Client: The target is a DUF3219 domain-containing protein from Bacillales.

Target sequence: MATHIYLDNTPIQVVQYKQESVDGLQKVSIDFEVTSEMYHDTAVLLYQGAFHVRVPEDDIAFYGTIVRYSTSLTNLYEQNQTALYSLELKEGDPNEA

Starting binder: SNHNLPPGFIDLFELQLLVRRLKRQGKSRKEIIRIAKEDFPEYSDEDVEMFTRHQIYLVEKYD

The two are predicted to dock like this:
């Protein structure tokens, strides 16, 4: 199981990781922790929606988009909180017409 | 498409799409929050409002 991925140049330490091939395209599913301190920057990153995804531990790289993300109900506007984010990225070119 | 979520999780992707759609329709922030509470009835009003206000901020700043 991989322990780190990159979305563009941003490293993310994952607590769960799954890779699969769906219709010949890569799909990566991760869970990762987000603290109150990380909340704004994480939200801005995920709003970008598309990334060069790299998983060096498994020699995986593709360009993909977020097709799902969800979070636990923790209020990260409160200090010293930690939420779990669940994210799915699927291979595809956001510049395709 | 509908996905089974773990207990205590909220689908922020679906909420973001909703907020984007309602902003494009010219809905006010208050109306967007009201609609989000109706569309996510399995969560407390307080939780839905918290996540919705954050999505509104992101859409207004980065969209």
């Amino acid at each position: 199981m991989a322990t780190h991925i990159y979305l563009d140049n941003t490293p993310i330490q994952v607590v769960q990781y799954k890779q699969e091939s769906v219709d010949g395209l890569q799909k990566v599913s991760i869970d990762f922790e987000v603290t109150s301190e990380m909340y704004h920057d994480t939200a801005v990153l995920l709003y970008q929606g598309a990334f060069h995804v790299r998983v060096p531990e498994d020699d995986i790289a593709f360009y993909g988009t977020i097709v799902r993300y969800s979070t636990s109900l923790t209020n990260l506007y409160e200090q010293n909180q930690t939420a779990l984010y669940s994210l799915e990225l699927k291979e595809g070119d956001p510049n395709e017409a | 498409s509908n996905h089974n979520l773990p207990p205590g999780f909220i689908d922020l992707f679906e909420l973001q799409l909703l907020v984007r759609r309602l902003k494009r329709q010219g809905k006010s922030r208050k109306e967007i929050i009201r609609i989000a509470k109706e569309d996510f009835p399995e969560y407390s009003d307080e939780d839905v409002e918290m996540f919705t206000r954050h999505q509104i901020y992101l859409v207004e700043k980065y969209d």

Consultant: All structures and outcomes here are computed predictions, with no experiment to confirm them.

Client: What does D11F do in the first trial?

Consultant: It ranks far worse than the start, which remains the baseline. Asp11, on the binder's strand, only grazes the target's Tyr69 and Ser70, yet with Phe11 the binder cannot be placed reliably. Such light contacts don't explain so large a drop.

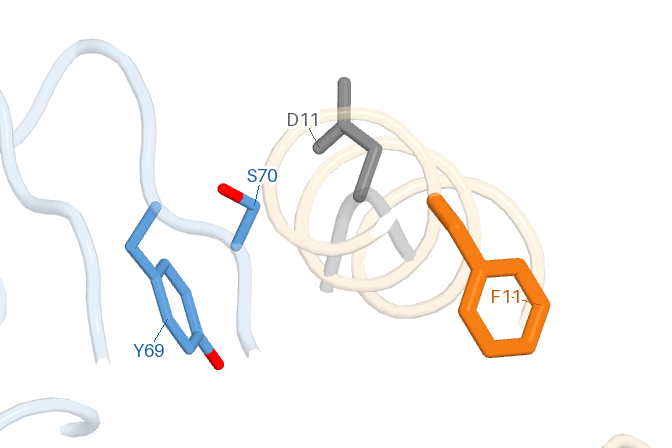
D11F beside target Tyr69 and Ser70, with the old side chain gray, the new one orange and target residues blue. The close-ups each come from a single predicted structure, whose polar contacts are dashed; a bond that most other predictions lack is treated as absent in the text.

Client: What about H54V, V59Q and D63F together?

Consultant: They rank worse and are dropped. In the binder's third helix, Val54 still lies against target Tyr39 and Tyr77 but lacks histidine's hydrogen bond to Tyr39. Gln59 gains a hydrogen bond to target Tyr47, while the terminal Phe63 loses aspartate's hold on that residue. The lost bonds may outweigh the new one.

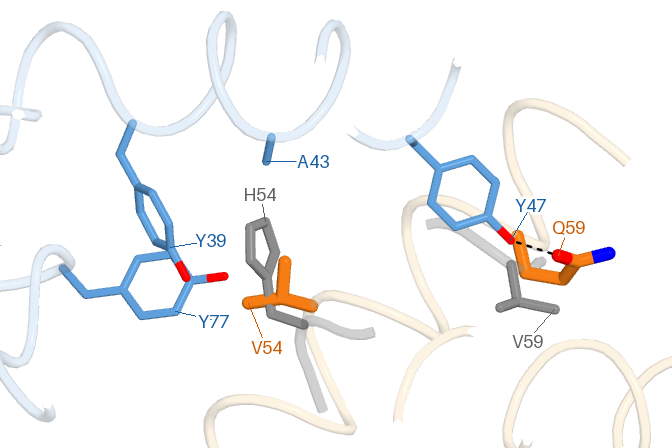
H54V and V59Q with target Tyr39, Ala43, Tyr47 and Tyr77.

Client: How does F9E with F13V fare?

Consultant: Predicted binding falls sharply, and no dependable complex emerges. In the baseline, Phe9 on the binder's strand covers target Ser70, Thr71, Ser72 and Leu84, while Phe13 in its first helix lies along target Ile66 to Tyr69. Removing both rings probably strips too much packing from the target's strands.

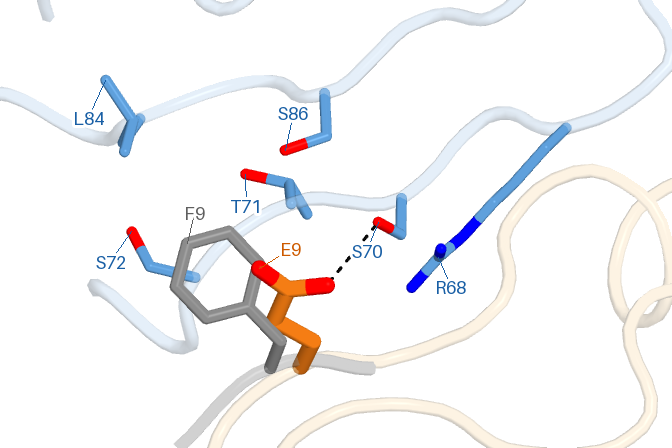
F9E with target Arg68, Ser70, Thr71, Ser72 and Leu84.

Client: And R20W, Y43W and M50L?

Consultant: This set ranks far worse, leaving the binder's placement uncertain. Originally, Arg20 in the first helix bonds to target Tyr47, loop residue Tyr43 meets target Leu73, and Met50 in the third helix meets target Asn75 and Tyr77. Two tryptophans may be too bulky, but no mutation can be singled out.

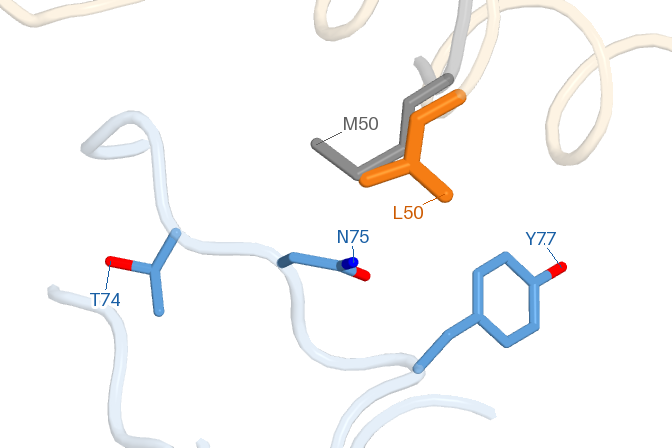
M50L with target Thr74, Asn75 and Tyr77.

Client: What happens with R20K alone?

Consultant: It ranks better and becomes the baseline. Lys20 keeps the positive charge and still rests on target Tyr47, though without arginine's hydrogen bond. The contacts don't reveal why that helps.

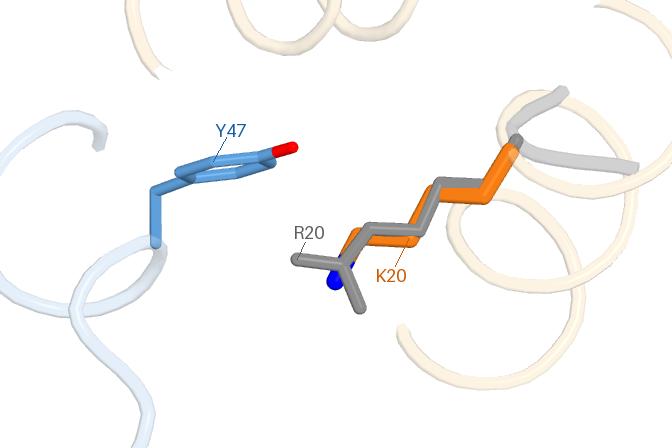
R20K beside target Tyr47.

Client: How does N4G compare?

Consultant: The ranking hardly moves, so the baseline stays. Asn4, in the binder's opening loop, has no lasting contact with the target, and Gly4 merely brushes target Arg68, so little seems to depend on this side chain.

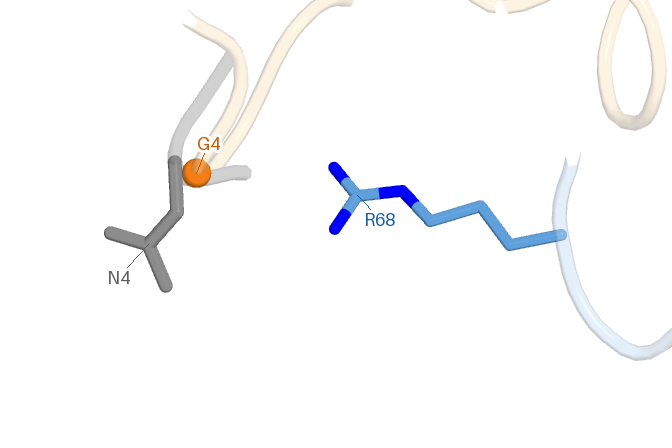
N4G near target Arg68.

Client: What comes of L12G with F51Y?

Consultant: The pair is predicted to diminish binding greatly. In the binder's first helix, Gly12 keeps the backbone pairing with target Tyr69 but loses leucine's packing against Tyr69, Thr71 and Tyr85. In the third helix, Tyr51 adds hydrogen bonds to the target backbone at Ser72 and Thr74. Glycine may leave a cavity or loosen the helix, or the larger Tyr51 may fit poorly despite its bonds.

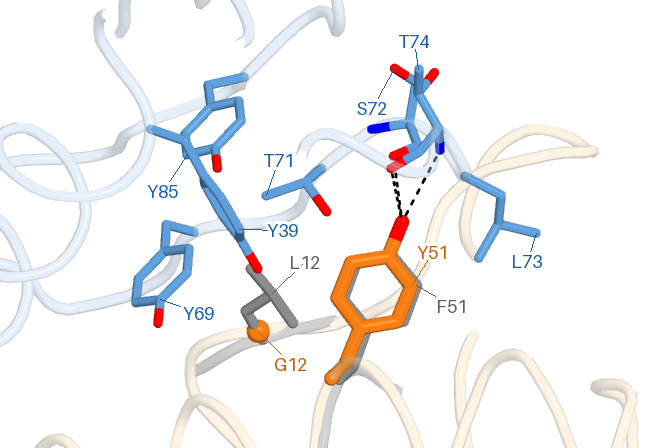
L12G and F51Y with target Tyr69, Thr71, Ser72, Leu73, Thr74 and Tyr85.

Client: And the trial with H54T and D63G?

Consultant: It ranks better, and both mutations are carried forward. Thr54 hydrogen-bonds to target Tyr39 and Tyr77, where histidine bonded only to Tyr39. Gly63 now bonds to target Tyr47 through its backbone, and binder Leu58 gains contact with target Val44. A small hydroxyl side chain plausibly suits the two tyrosines, offering bonds that the similarly shaped valine cannot, though its effect isn't isolated.

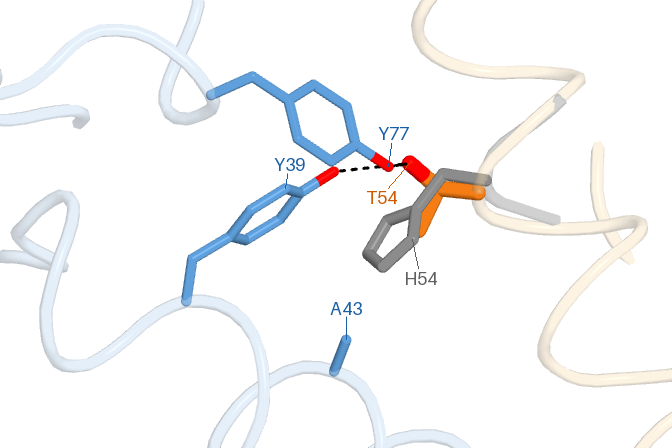
H54T with target Tyr39, Ala43 and Tyr77.

Client: What do N4G, L12T and M50R do?

Consultant: Together they are predicted to boost binding, and all three enter the baseline. Thr12 keeps the backbone bond to target Tyr69 and still nestles against Tyr69 and Thr71, adding hydrogen bonds to Thr71's backbone and side chain. Arg50 preserves methionine's contacts with target Asn75 and Tyr77 while bonding to Asn75 and the Leu73 backbone. Gly4 has no stable partner.

Adding polar bonds while retaining most packing is the likely benefit, even though binder Gln16 loses its bond to target Tyr69 and binder Phe51 its contact with target Thr71.

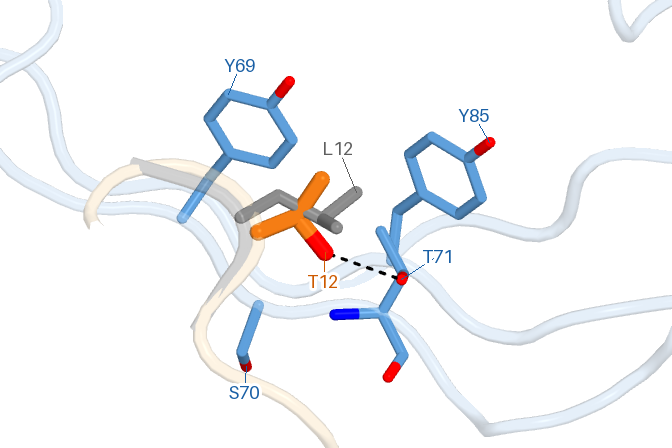
L12T with target Tyr69, Ser70, Thr71 and Tyr85.

Client: What if K20R brings arginine back?

Consultant: It ranks about the same, so Lys20 stays. Either residue leans on target Tyr47, and binder Gln16 regains its bond to target Tyr69. Lysine's earlier advantage may depend on the surrounding sequence.

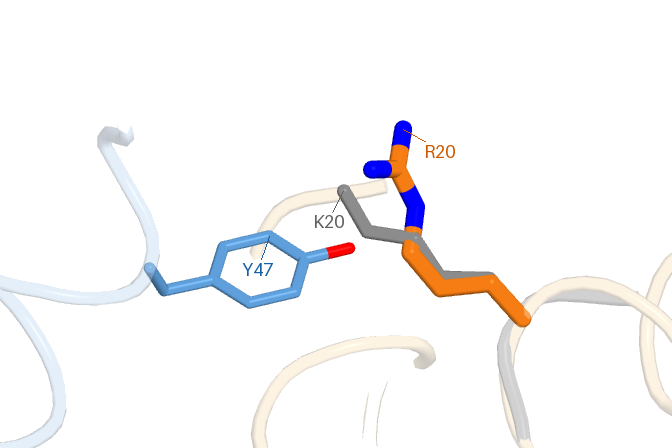
K20R beside target Tyr47.

Client: How about D11E, Y57F and Y62W?

Consultant: Predicted binding is essentially unchanged, and none is kept. The longer Glu11 forms a salt bridge with target Arg68. In the third helix, Phe57 lacks the hydroxyl for bonding to target His40 and scarcely meets it, while Trp62 covers target Val44 and Tyr47 as tyrosine did. Gains and losses may cancel.

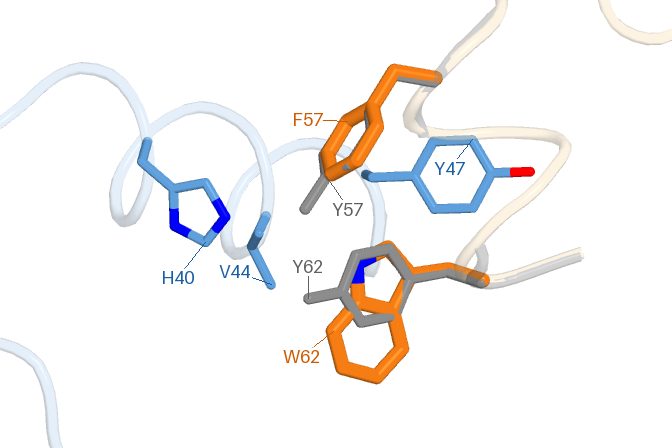
Y62W and Y57F with target His40, Val44 and Tyr47.

Client: What is the effect of D47T?

Consultant: It ranks level with the baseline and isn't adopted. Either side chain at this third-helix position only skims target Leu73. Binder Arg50 trades its bond to target Asn75 for one to the Thr74 backbone, apparently an even exchange.

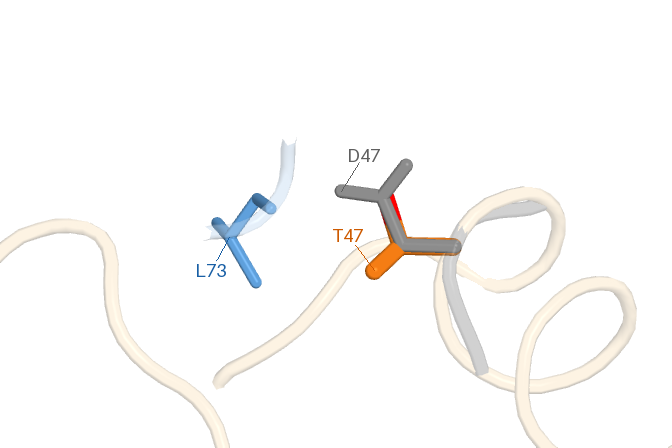
D47T near target Leu73.

Client: And F13Y, K20I and L58F?

Consultant: That combination ranks far worse. Tyr13 keeps phenylalanine's contacts and adds a bond to the target's Ile66 backbone, but Ile20 hardly reaches target Tyr47, and Phe58, in the third helix, exchanges Tyr47 for target His40. Binder Tyr57 and Gly63 also lose their bonds to His40 and Tyr47, respectively. A loosened grip on the target's helical patch is a plausible cause.

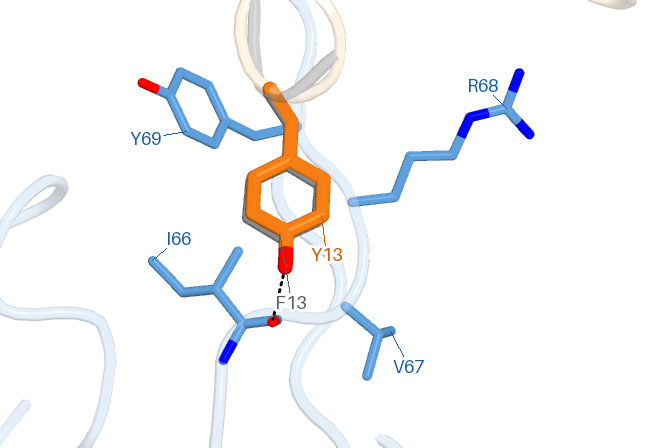
F13Y with target Ile66, Val67, Arg68 and Tyr69.

Client: Where does F9V with F51I land?

Consultant: About even with the baseline, which stands. Val9 only brushes target Ser70 to Leu73, and Ile51 makes slight contact with target Leu73. Both rings therefore seem replaceable by smaller hydrophobic groups, although the contacts don't show why the thinner packing costs so little.

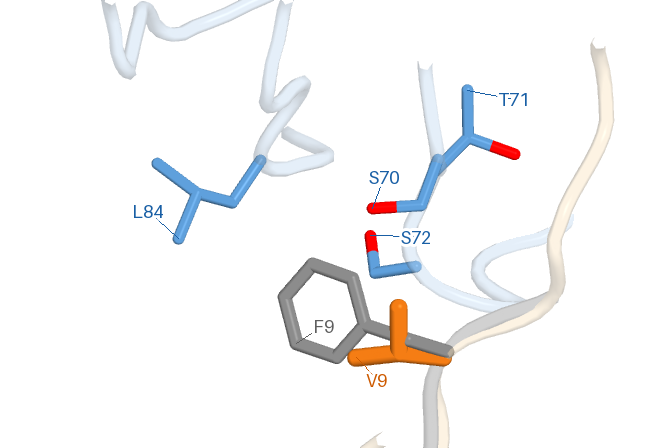
F9V with target Ser70, Thr71, Ser72 and Leu84.

Client: What about F13I, R50Y and V59Y?

Consultant: They are predicted to diminish binding markedly. Ile13 still lies along the target strand but loses its backbone bond to Tyr69. Tyr50 replaces arginine's bonds with one to the target's Leu76 backbone, and Tyr59 largely loses valine's contact with target Tyr47. Binder Thr12 also lets go of target Thr71, suggesting that the pairing along the strand is disturbed.

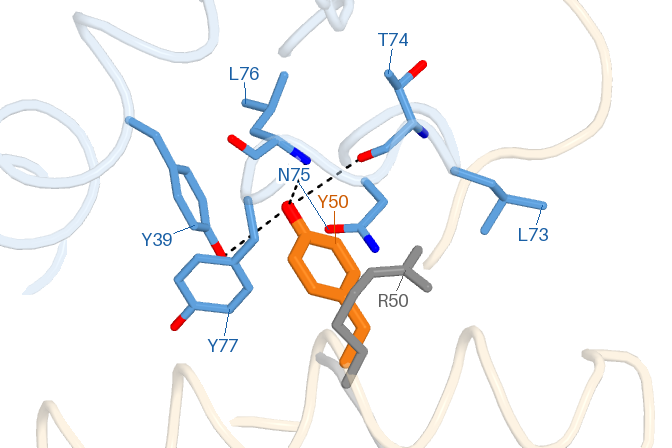
R50Y with target Tyr39 and Leu73 through Tyr77.

Client: And F9V with F51W?

Consultant: This pair ranks far worse. Val9 touches target Thr71 and Trp51 sits against target Leu73, but binder Thr12 loses its packing on Thr71 and its bond to that residue's backbone, and binder Arg50 loses its bond to Leu73. Since Val9 is tolerated alongside Ile51, the difference points to tryptophan, whose bulk may displace its neighbors.

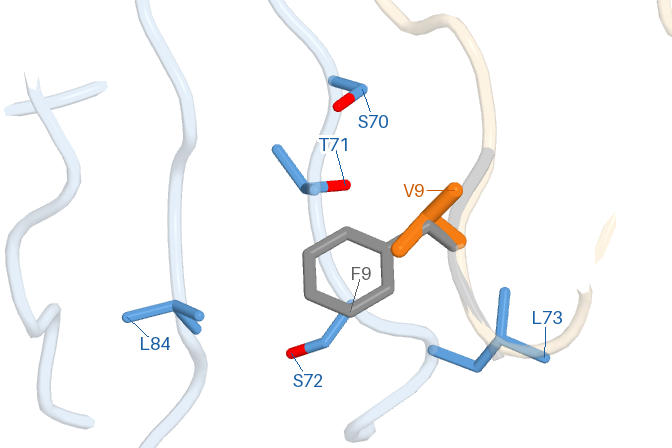
F9V with target Ser70 through Leu73 and Leu84.

Client: Which design is best overall?

Consultant: The baseline carrying N4G, L12T, R20K, M50R, H54T and D63G. It ranks far better than the start, and its interface is predicted with confidence.

Final sequence: SNHGLPPGFIDTFELQLLVKRLKRQGKSRKEIIRIAKEDFPEYSDEDVERFTRTQIYLVEKYG

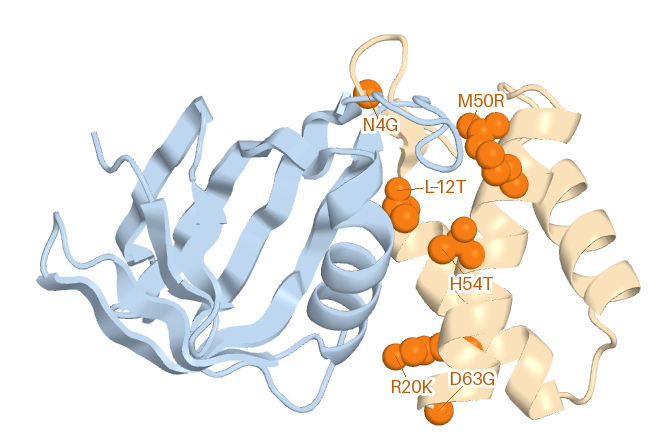
The final complex, with the target pale blue, the binder pale orange and side chains that differ from the start as orange spheres.

Client: So what does this target want from a binder?

Consultant: The predictions favor backbone pairing from binder Gly8, Ile10, Thr12 and Phe13 to target Leu73, Thr71 and Tyr69, with hydrophobic cover from binder positions 9, 13 and 51. On the helical side, binder Gln16, Lys20, Leu58, Val59 and Tyr62 surround target Tyr47, Gly63 bonds to it, and Tyr57 engages target His40.

They also favor side chains that hydrogen-bond to the target's polar groups: threonine at binder position 12 for Thr71, threonine at 54 for Tyr39 and Tyr77, and arginine at 50 for the loop around Asn75. Each arrives with other mutations, so individual credit is uncertain.

The clearest things to avoid in the binder are phenylalanine at 11 and tryptophan at 51. Glycine at 12, any tested replacement of Phe13, and tryptophan or isoleucine at 20 also appear only in designs that rank far worse, though always in combination. An extra hydrogen bond is no guarantee of better predicted binding when the packing around it is lost.